User: How can a nanobody bind a site that mixes exposed hydrophobic side chains with arginines and open backbone groups? My target is a Frankiaceae protein containing a microcin J25-processing protein McjB C-terminal domain.

Target: MVAVPVVAVARGLTRLPPRRLRRVMEMLAAGTRPAGYGQTLAAMEAVTAVSRTCRGQAGCLPRAVATALFCRVSGRWPTWRTGVRVAGSFAAHAWVEADGLTVGESFPPDAFRPVITVRSRPRGRVRSR

Starting nanobody: EVQLVESGGGVVQPGGSLRLSCAASGFTFEDYYMSWVRQAPGKGPEWVSSIDDDGDTKLYADSVKGRFTISRDNSKNTLYLQMNSLRPEDTALYYCARDPIIRMGEGGPVSSQGTLVTVSS

Backbone model:
């Protein structure tokens, strides 16, 4: 099952320092097309079905990384973000967006100020005919 | 052990300036994004500013943009907040925080105790 190895890789990546994790995610987003909302939600459901680490509030980073990796397997990439809570107790969060919407999150728009954003980056030449 | 110790608070008149410092130890400071948060009396905490690991990206709350400048010196493991044109509504407990997202299993957010800034005549 693709979700199991994807989660294993994601858990390894979440041990990296932020600049290295950001760089790896930027490299993985290169040469991809944007993932759609339905695909991204299905990816998130697949990774949370096989991993308790990814289901909890404390599991937001491995969940967001694993969801992006799952989409990457089919050449797709959701917008991957981390950010900080704007109002209320200090918190940091990681999530994915597709079609301009947060995927699988219940917080309102603008609850978090994005700090890292990694979008899909198609190759420079997009039309060969 | 991971520690964040802030300093530089005090009492200042409106229009004045203060510079806050946050000294970090017990972790590789240059690997982490850092933030300033404040809490005014009787109010909930409010995010003020964030800076990425090498200082290239700086973010500010709208309420402080143009007046506050976040910076860091990775050689000294120190985070700064330069606060200019201070107003009475900037009166708050200010604390620094390490972004807790990275390195799952290293625990949750780490923040300092806070330093009080009072802006009054």
């Amino acid at each position: 099952m693709v979700a199991v190895p994807v989660v294993a890789v994601a858990r390894g990546l979440t041990r990296l320092p932020p600049r290295r994790l950001r760089r790896v995610m930027e490299m993985l987003a290169a040469g991809t097309r944007p993932a759609g909302y339905g695909q991204t939600l299905a990816a998130m459901e697949a990774v949370t079905a096989v991993s308790r680490t990814c289901r909890g509030q404390a599991g937001c980073l491995p969940r967001a990384v694993a969801t992006a990796l799952f989409c990457r397997v089919s050449g797709r990439w959701p917008t991957w973000r981390t950010g900080v809570r704007v109002a209320g107790s200090f918190a940091a969060h990681a999530w994915v967006e597709a079609d301009g919407l947060t995927v699988g999150e219940s917080f309102p728009p603008d609850a978090f100020r994005p700090v890292i954003t990694v979008r899909s980056r198609p190759r420079g030449r997009v039309r060969s005919r | 052990e991971v520690q964040l110790v802030e300093s530089g608070g005090g009492v200042v008149q409106p229009g004045g300036s203060l510079r806050l410092s946050c000294a970090a130890s017990g972790f590789t400071f240059e690997d982490y994004y850092m933030s300033w948060v404040r809490q005014a009396p009787g109010k909930g905490p409010e995010w003020v500013s964030s800076i990425d690991d090498d200082g290239d990206t700086k973010l500010y709350a709208d309420s402080v943009k143009g007046r506050f400048t976040i910076s860091r010196d990775n050689s000294k493991n120190t985070l700064y907040l330069q606060m200019n044109s201070l107003r009475p509504e900037d009166t708050a407990l200010y604390y620094c925080a390490r972004d807790p997202i990275i390195r799952m299993g290293e625990g949750g957010p780490v923040s300092s105790q806070g330093t009080l800034v009072t802006v009054s005549s």

Advisor: It has to cover the greasy surface while giving buried polar groups partners. All structures and binding effects here come from computation, not measurement. Numbering is sequential along each chain, not by an antibody scheme. Each round is compared with the reference, the best design so far.

User: Binder M104 rests against target L61 and P62. Could M104G cost some grip?

Advisor: No, the predicted grip tightens, and this becomes the reference. Glycine only grazes target T14 and L61, but binder I101 gains target C60. Removing bulk may let the loop settle.

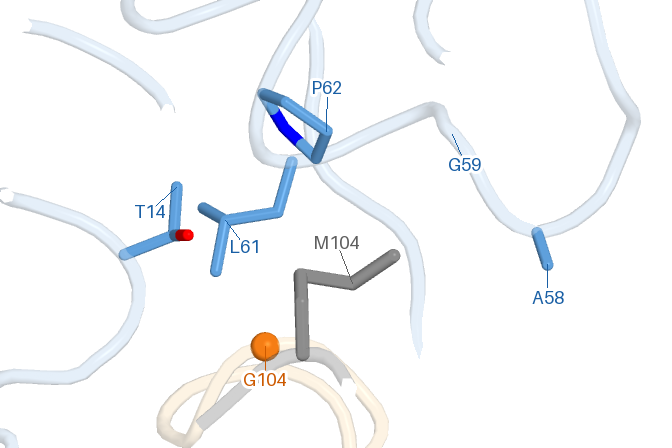
M104G near target T14, L61 and P62, with the old side chain gray, the new orange and target residues blue. Only one of the repeated predictions is pictured each time, with dashes for its possible hydrogen bonds; only those that persist from model to model count as bonds in the text.

User: Binder I101 contacts target C60, L61, A92 and H93. Is binding better after I101Y, or not?

Advisor: It is predicted to be far worse. Tyrosine keeps target L61 but shifts toward P18, T82 and I116, so this version of the loop may not seat the ring well.

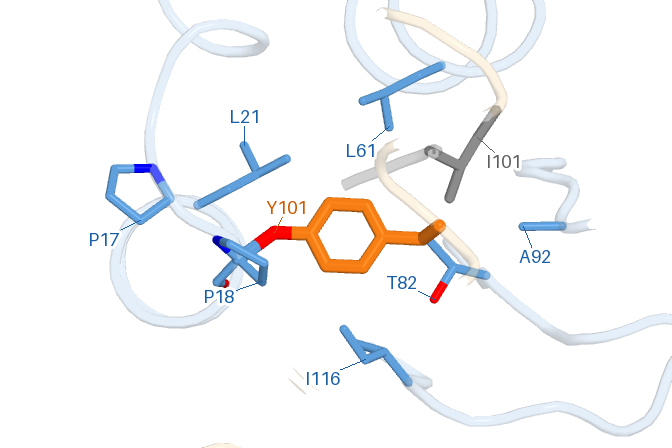
I101Y near target P18, L61, T82 and I116.

User: Binder S50 just brushes target V84. What is the net effect of S50F?

Advisor: A large predicted loss in binding. Phenylalanine reaches target V115, but contacts with target S89 and T82 disappear elsewhere, perhaps because its bulk displaces the binder.

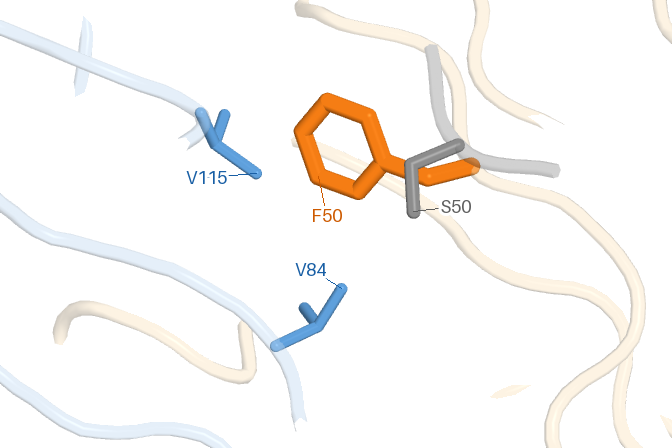
S50F beside target V84 and V115.

User: Binder D99 skims target V84, F90 and A92. Would ordering D99V give me a better binder?

Advisor: No, a far worse one is expected. Valine fits against target V84 and A92, while binder P45 loses target S89. These contacts hardly explain so large a drop.

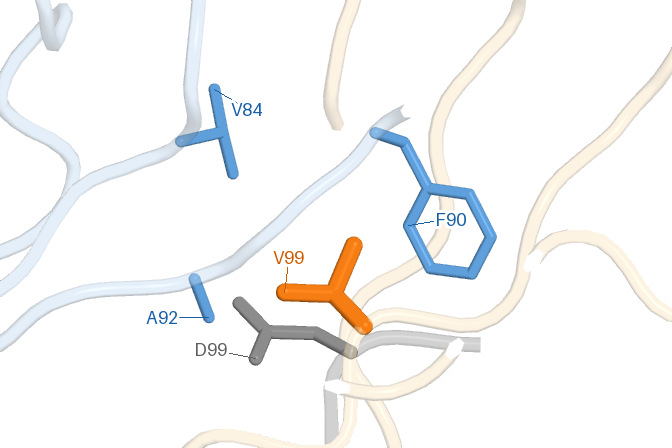
D99V beside target V84, F90 and A92.

User: Binder D31 grazes target P17 and P18, while binder Y33 contacts target P18, V115 and I116 and hydrogen-bonds to R22. Could D31P/Y33E loosen the grip?

Advisor: Yes, the modelled grip loosens greatly. No reliable bound arrangement emerges, and neither substitution can be blamed separately.

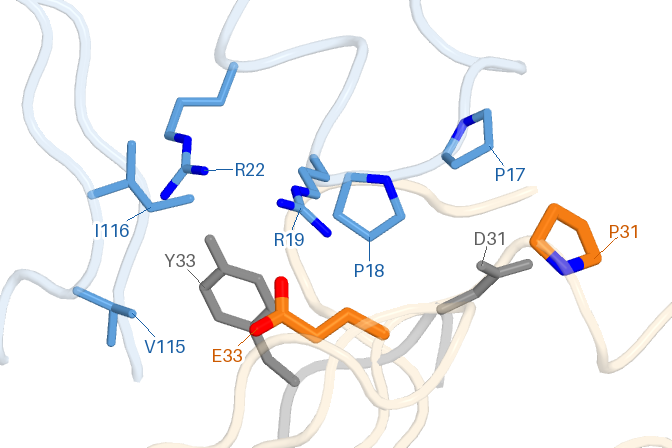
D31P/Y33E with target P17, P18, R22 and V115.

User: With those same tyrosine contacts at stake, is binding better after Y33A alone?

Advisor: No, it is computed to be far worse, and the binder's placement is again uncertain. This reference seems to depend on the tyrosine.

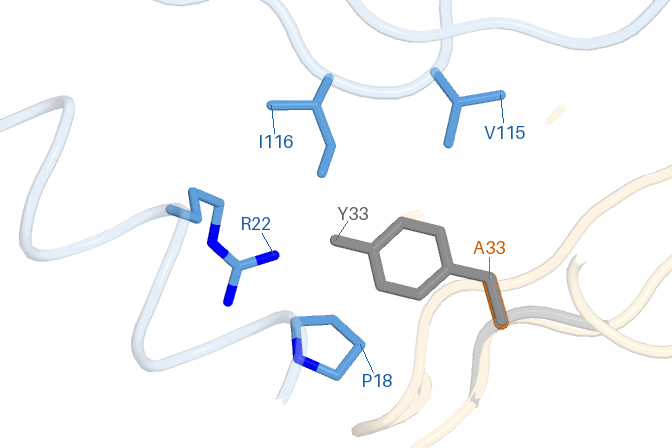
Y33A laid onto the earlier pose, near target P18, R22, V115 and I116.

User: Binder I102 contacts target P18 and T82, binder R103 skims target T14 through P18, and binder G107 has no steady partner. What is the net effect of I102P/R103N/G107S?

Advisor: A large net loss in predicted binding. Proline meets target C60, L61, A92 and H93, while the other two find no lasting contact. It may compete with binder I101, which loses target C60.

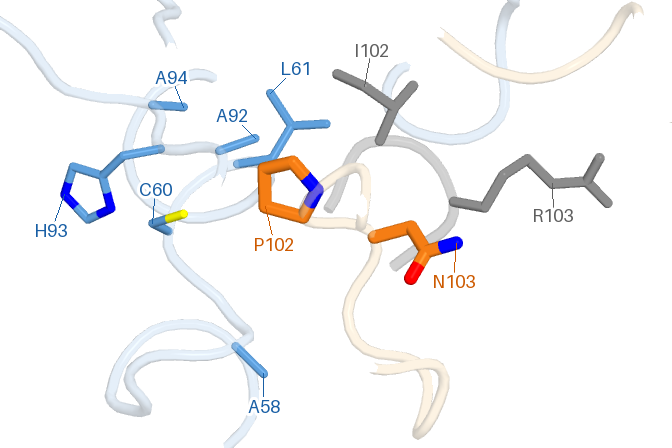
I102P/R103N near target C60, L61 and A92, with the old binder laid onto the new pose.

User: Binder S50 and D99 both brush target V84, and binder I102 still lies against target P18 and T82. Would ordering S50L/D99V/I102F improve on the reference?

Advisor: No, it should be a worse binder, by prediction. Leucine meets target V84 and V115, valine target F90, and phenylalanine adds target L21 and I116. However, binder P45 loses target G88 and S89, which may outweigh the added packing.

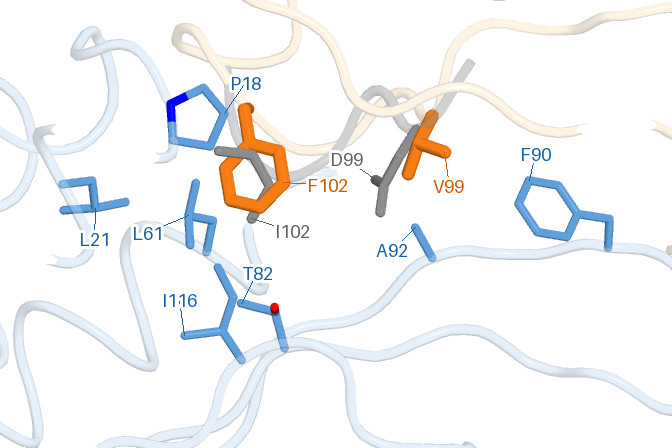
D99V/I102F near target P18, L21, F90 and I116.

User: Binder P100 grazes target F90 and A92, binder I101 sits against target C60, L61, A92 and H93, and binder R103 skims target T14 through P18. Could P100D/I101Y/R103N cost some grip?

Advisor: No, the computed grip tightens, and all three carry forward. Tyrosine keeps target L61, A92 and H93 and hydrogen-bonds to T82, while the other two touch only lightly. Since I101Y alone fares badly, one or both neighbors probably help the loop accommodate it.

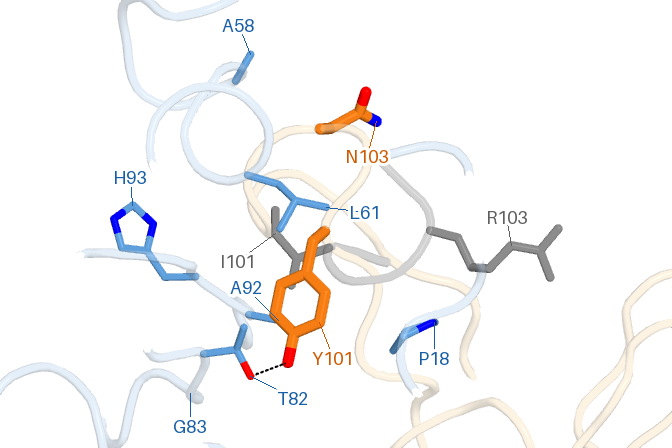
I101Y/R103N near target A58, L61, T82 and H93.

User: Binder I102 now only brushes target A58, and binder G107 still lacks a partner. Is binding better after I102P/G107S, or not?

Advisor: Better, yes, in the prediction, making this the reference. Proline nestles against target A58 and C60 and forms a backbone hydrogen bond with L61. Binder N103 gains hydrogen bonds to target T14 and A58, while the serine makes no steady contact. The pair may organize the loop, provided binder D100 and Y101 are there, as they alone distinguish this design from round seven's.

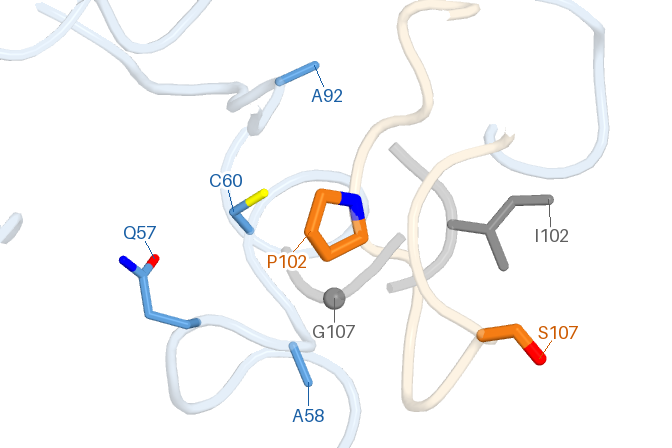
I102P/G107S with target Q57, A58, C60 and A92.

User: Binder Y101 hydrogen-bonds to target T82, binder P102 to target L61, and binder N103 to target T14 and A58. What is the net effect of Y101F/P102G/N103K?

Advisor: Essentially no net effect is predicted, so the reference stays. Phenylalanine still contacts target L61 and T82, glycine touches lightly, and lysine bonds to the target backbone at T14 and L16. New contacts may offset lost ones.

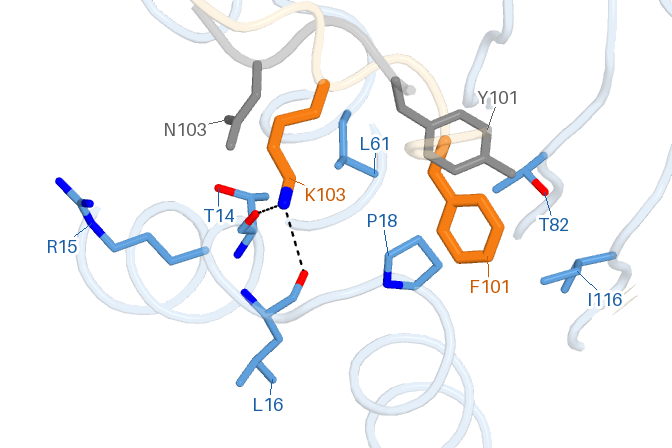
Y101F/N103K near target T14, L16, L61 and T82.

User: Binder P102 holds target A58, C60 and L61. Would ordering P102V give me a better binder?

Advisor: No, a worse one is expected. Valine merely grazes target A58, and binder N103 loses target T14 and L61. A branched side chain may distort this turn.

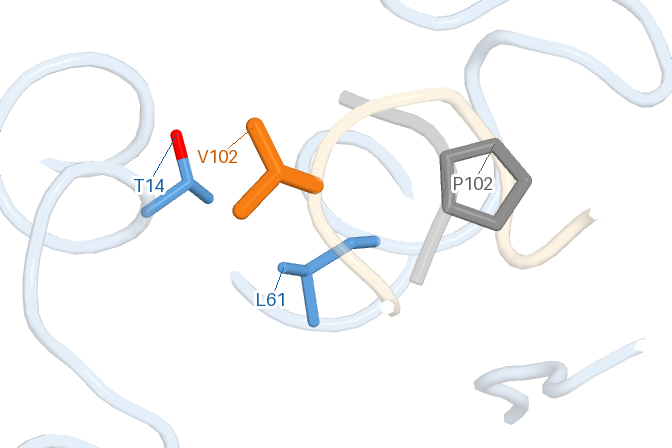
P102V near target T14 and L61, with the old binder laid onto the new pose.

User: Binder Y33 now contacts target P18 and I116 and bonds to P18's backbone. Could Y33G cost some grip?

Advisor: No, the modelled grip stays about as before, and the reference is kept. Glycine has no lasting contact. Given the earlier Y33A result, the remodelled loop may have reduced reliance on this tyrosine, although glycine and alanine could simply behave differently.

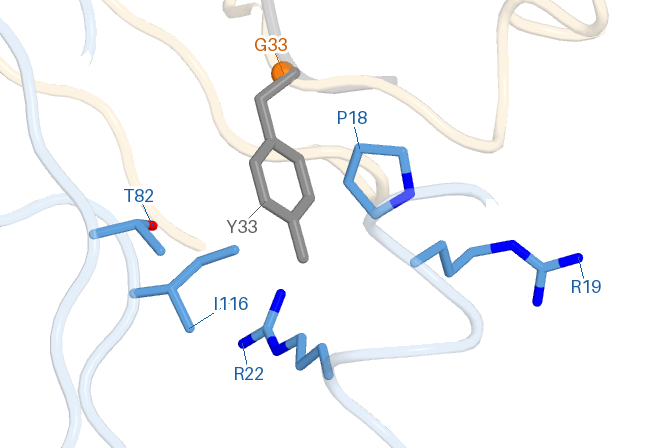
Y33G near target P18, R22 and I116.

User: Binder Y101 contacts target P18, L61, A92 and H93 and hydrogen-bonds to T82. Is binding better after Y101V, or not?

Advisor: Not better; it is predicted to be about unchanged, so tyrosine stays. Valine covers target L61, T82, A92, H93 and A94, suggesting that neither ring nor hydroxyl is essential.

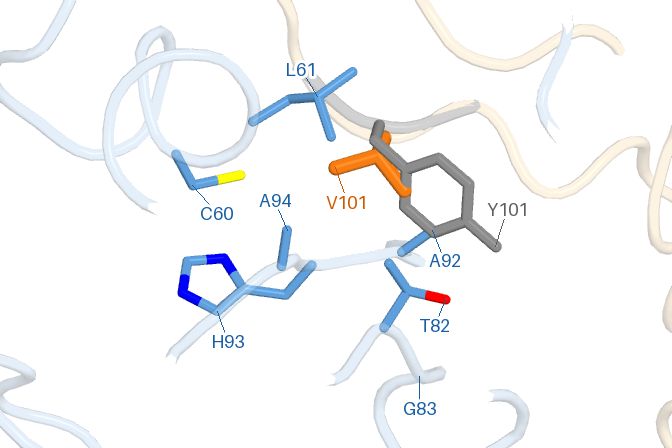
Y101V near target L61, T82, A92 and H93.

User: Binder P102 engages target A58, C60 and L61, while binder G108 has no steady partner. What is the net effect of P102F/G108L?

Advisor: A large computed loss in binding. Phenylalanine leans on target L61 without the backbone bond, leucine finds no partner, and binder P45 loses target G88. Added bulk at either position could be responsible.

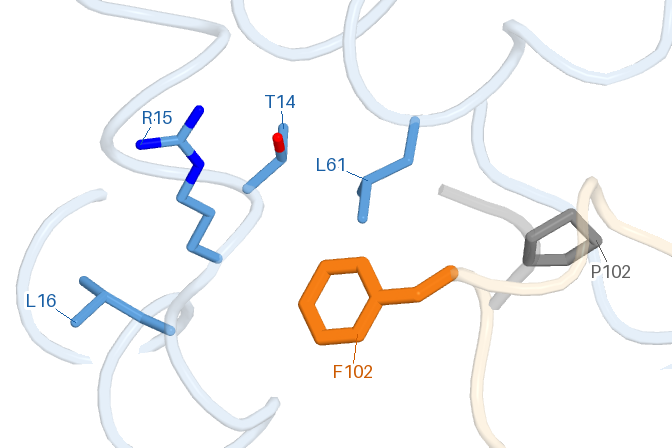
P102F near target T14, L16 and L61, with the old binder laid onto the new pose.

User: Binder N103 hydrogen-bonds to target T14 and A58 and touches L61. Would ordering N103L give me a better binder?

Advisor: No, a far worse one is predicted. Leucine reaches target P62 but loses those bonds, and binder P102 and G104 lose their backbone bonds too. A polar side chain here probably anchors the turn.

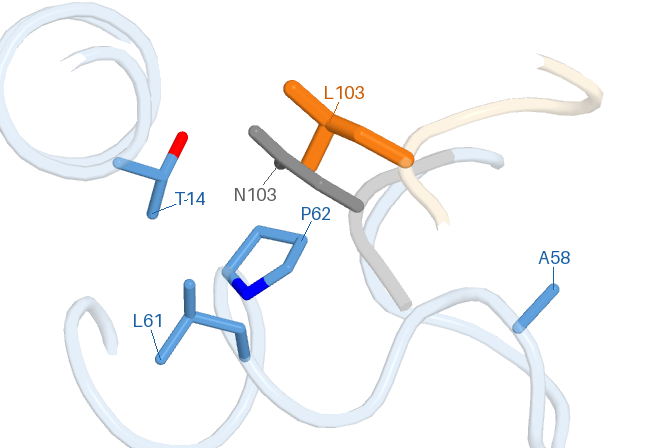
N103L near target T14, A58, L61 and P62.

User: Which design is best overall, and what does this target want?

Advisor: The best carries P100D/I101Y/I102P/R103N/M104G/G107S. It is predicted to bind far better than the start, with a confidently modelled interface.

Its sequence: EVQLVESGGGVVQPGGSLRLSCAASGFTFEDYYMSWVRQAPGKGPEWVSSIDDDGDTKLYADSVKGRFTISRDNSKNTLYLQMNSLRPEDTALYYCARDDYPNGGESGPVSSQGTLVTVSS

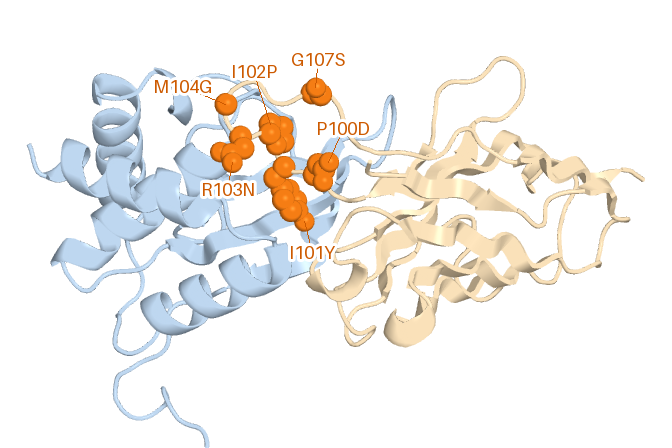
The final complex, with the target pale blue, the binder pale orange and side chains that differ from the start as orange spheres.

The predictions favor a binder loop whose residues suit one another. Position 101 takes tyrosine or valine against target L61, T82 and A92, given the right neighbors. Proline at 102 and glycine at 104 accompany backbone bonds to target L61 and A58, and 103 favors a hydrogen-bond donor facing target T14.

Around that loop, binder D31, D52 and D53 pair with the target's arginine cluster of R19, R20 and R22. Binder S35, V37 and A97 surround target F90, and binder P45 and W47 bond to the target backbone at G88 and V86. Most of these supporting positions are untested.

The predictions discourage large hydrophobic side chains at binder 50, valine at 99 or 102, leucine at 103, and removing Y33 before the loop is remodelled. Extra hydrophobic contact is a poor trade when it costs backbone hydrogen bonds.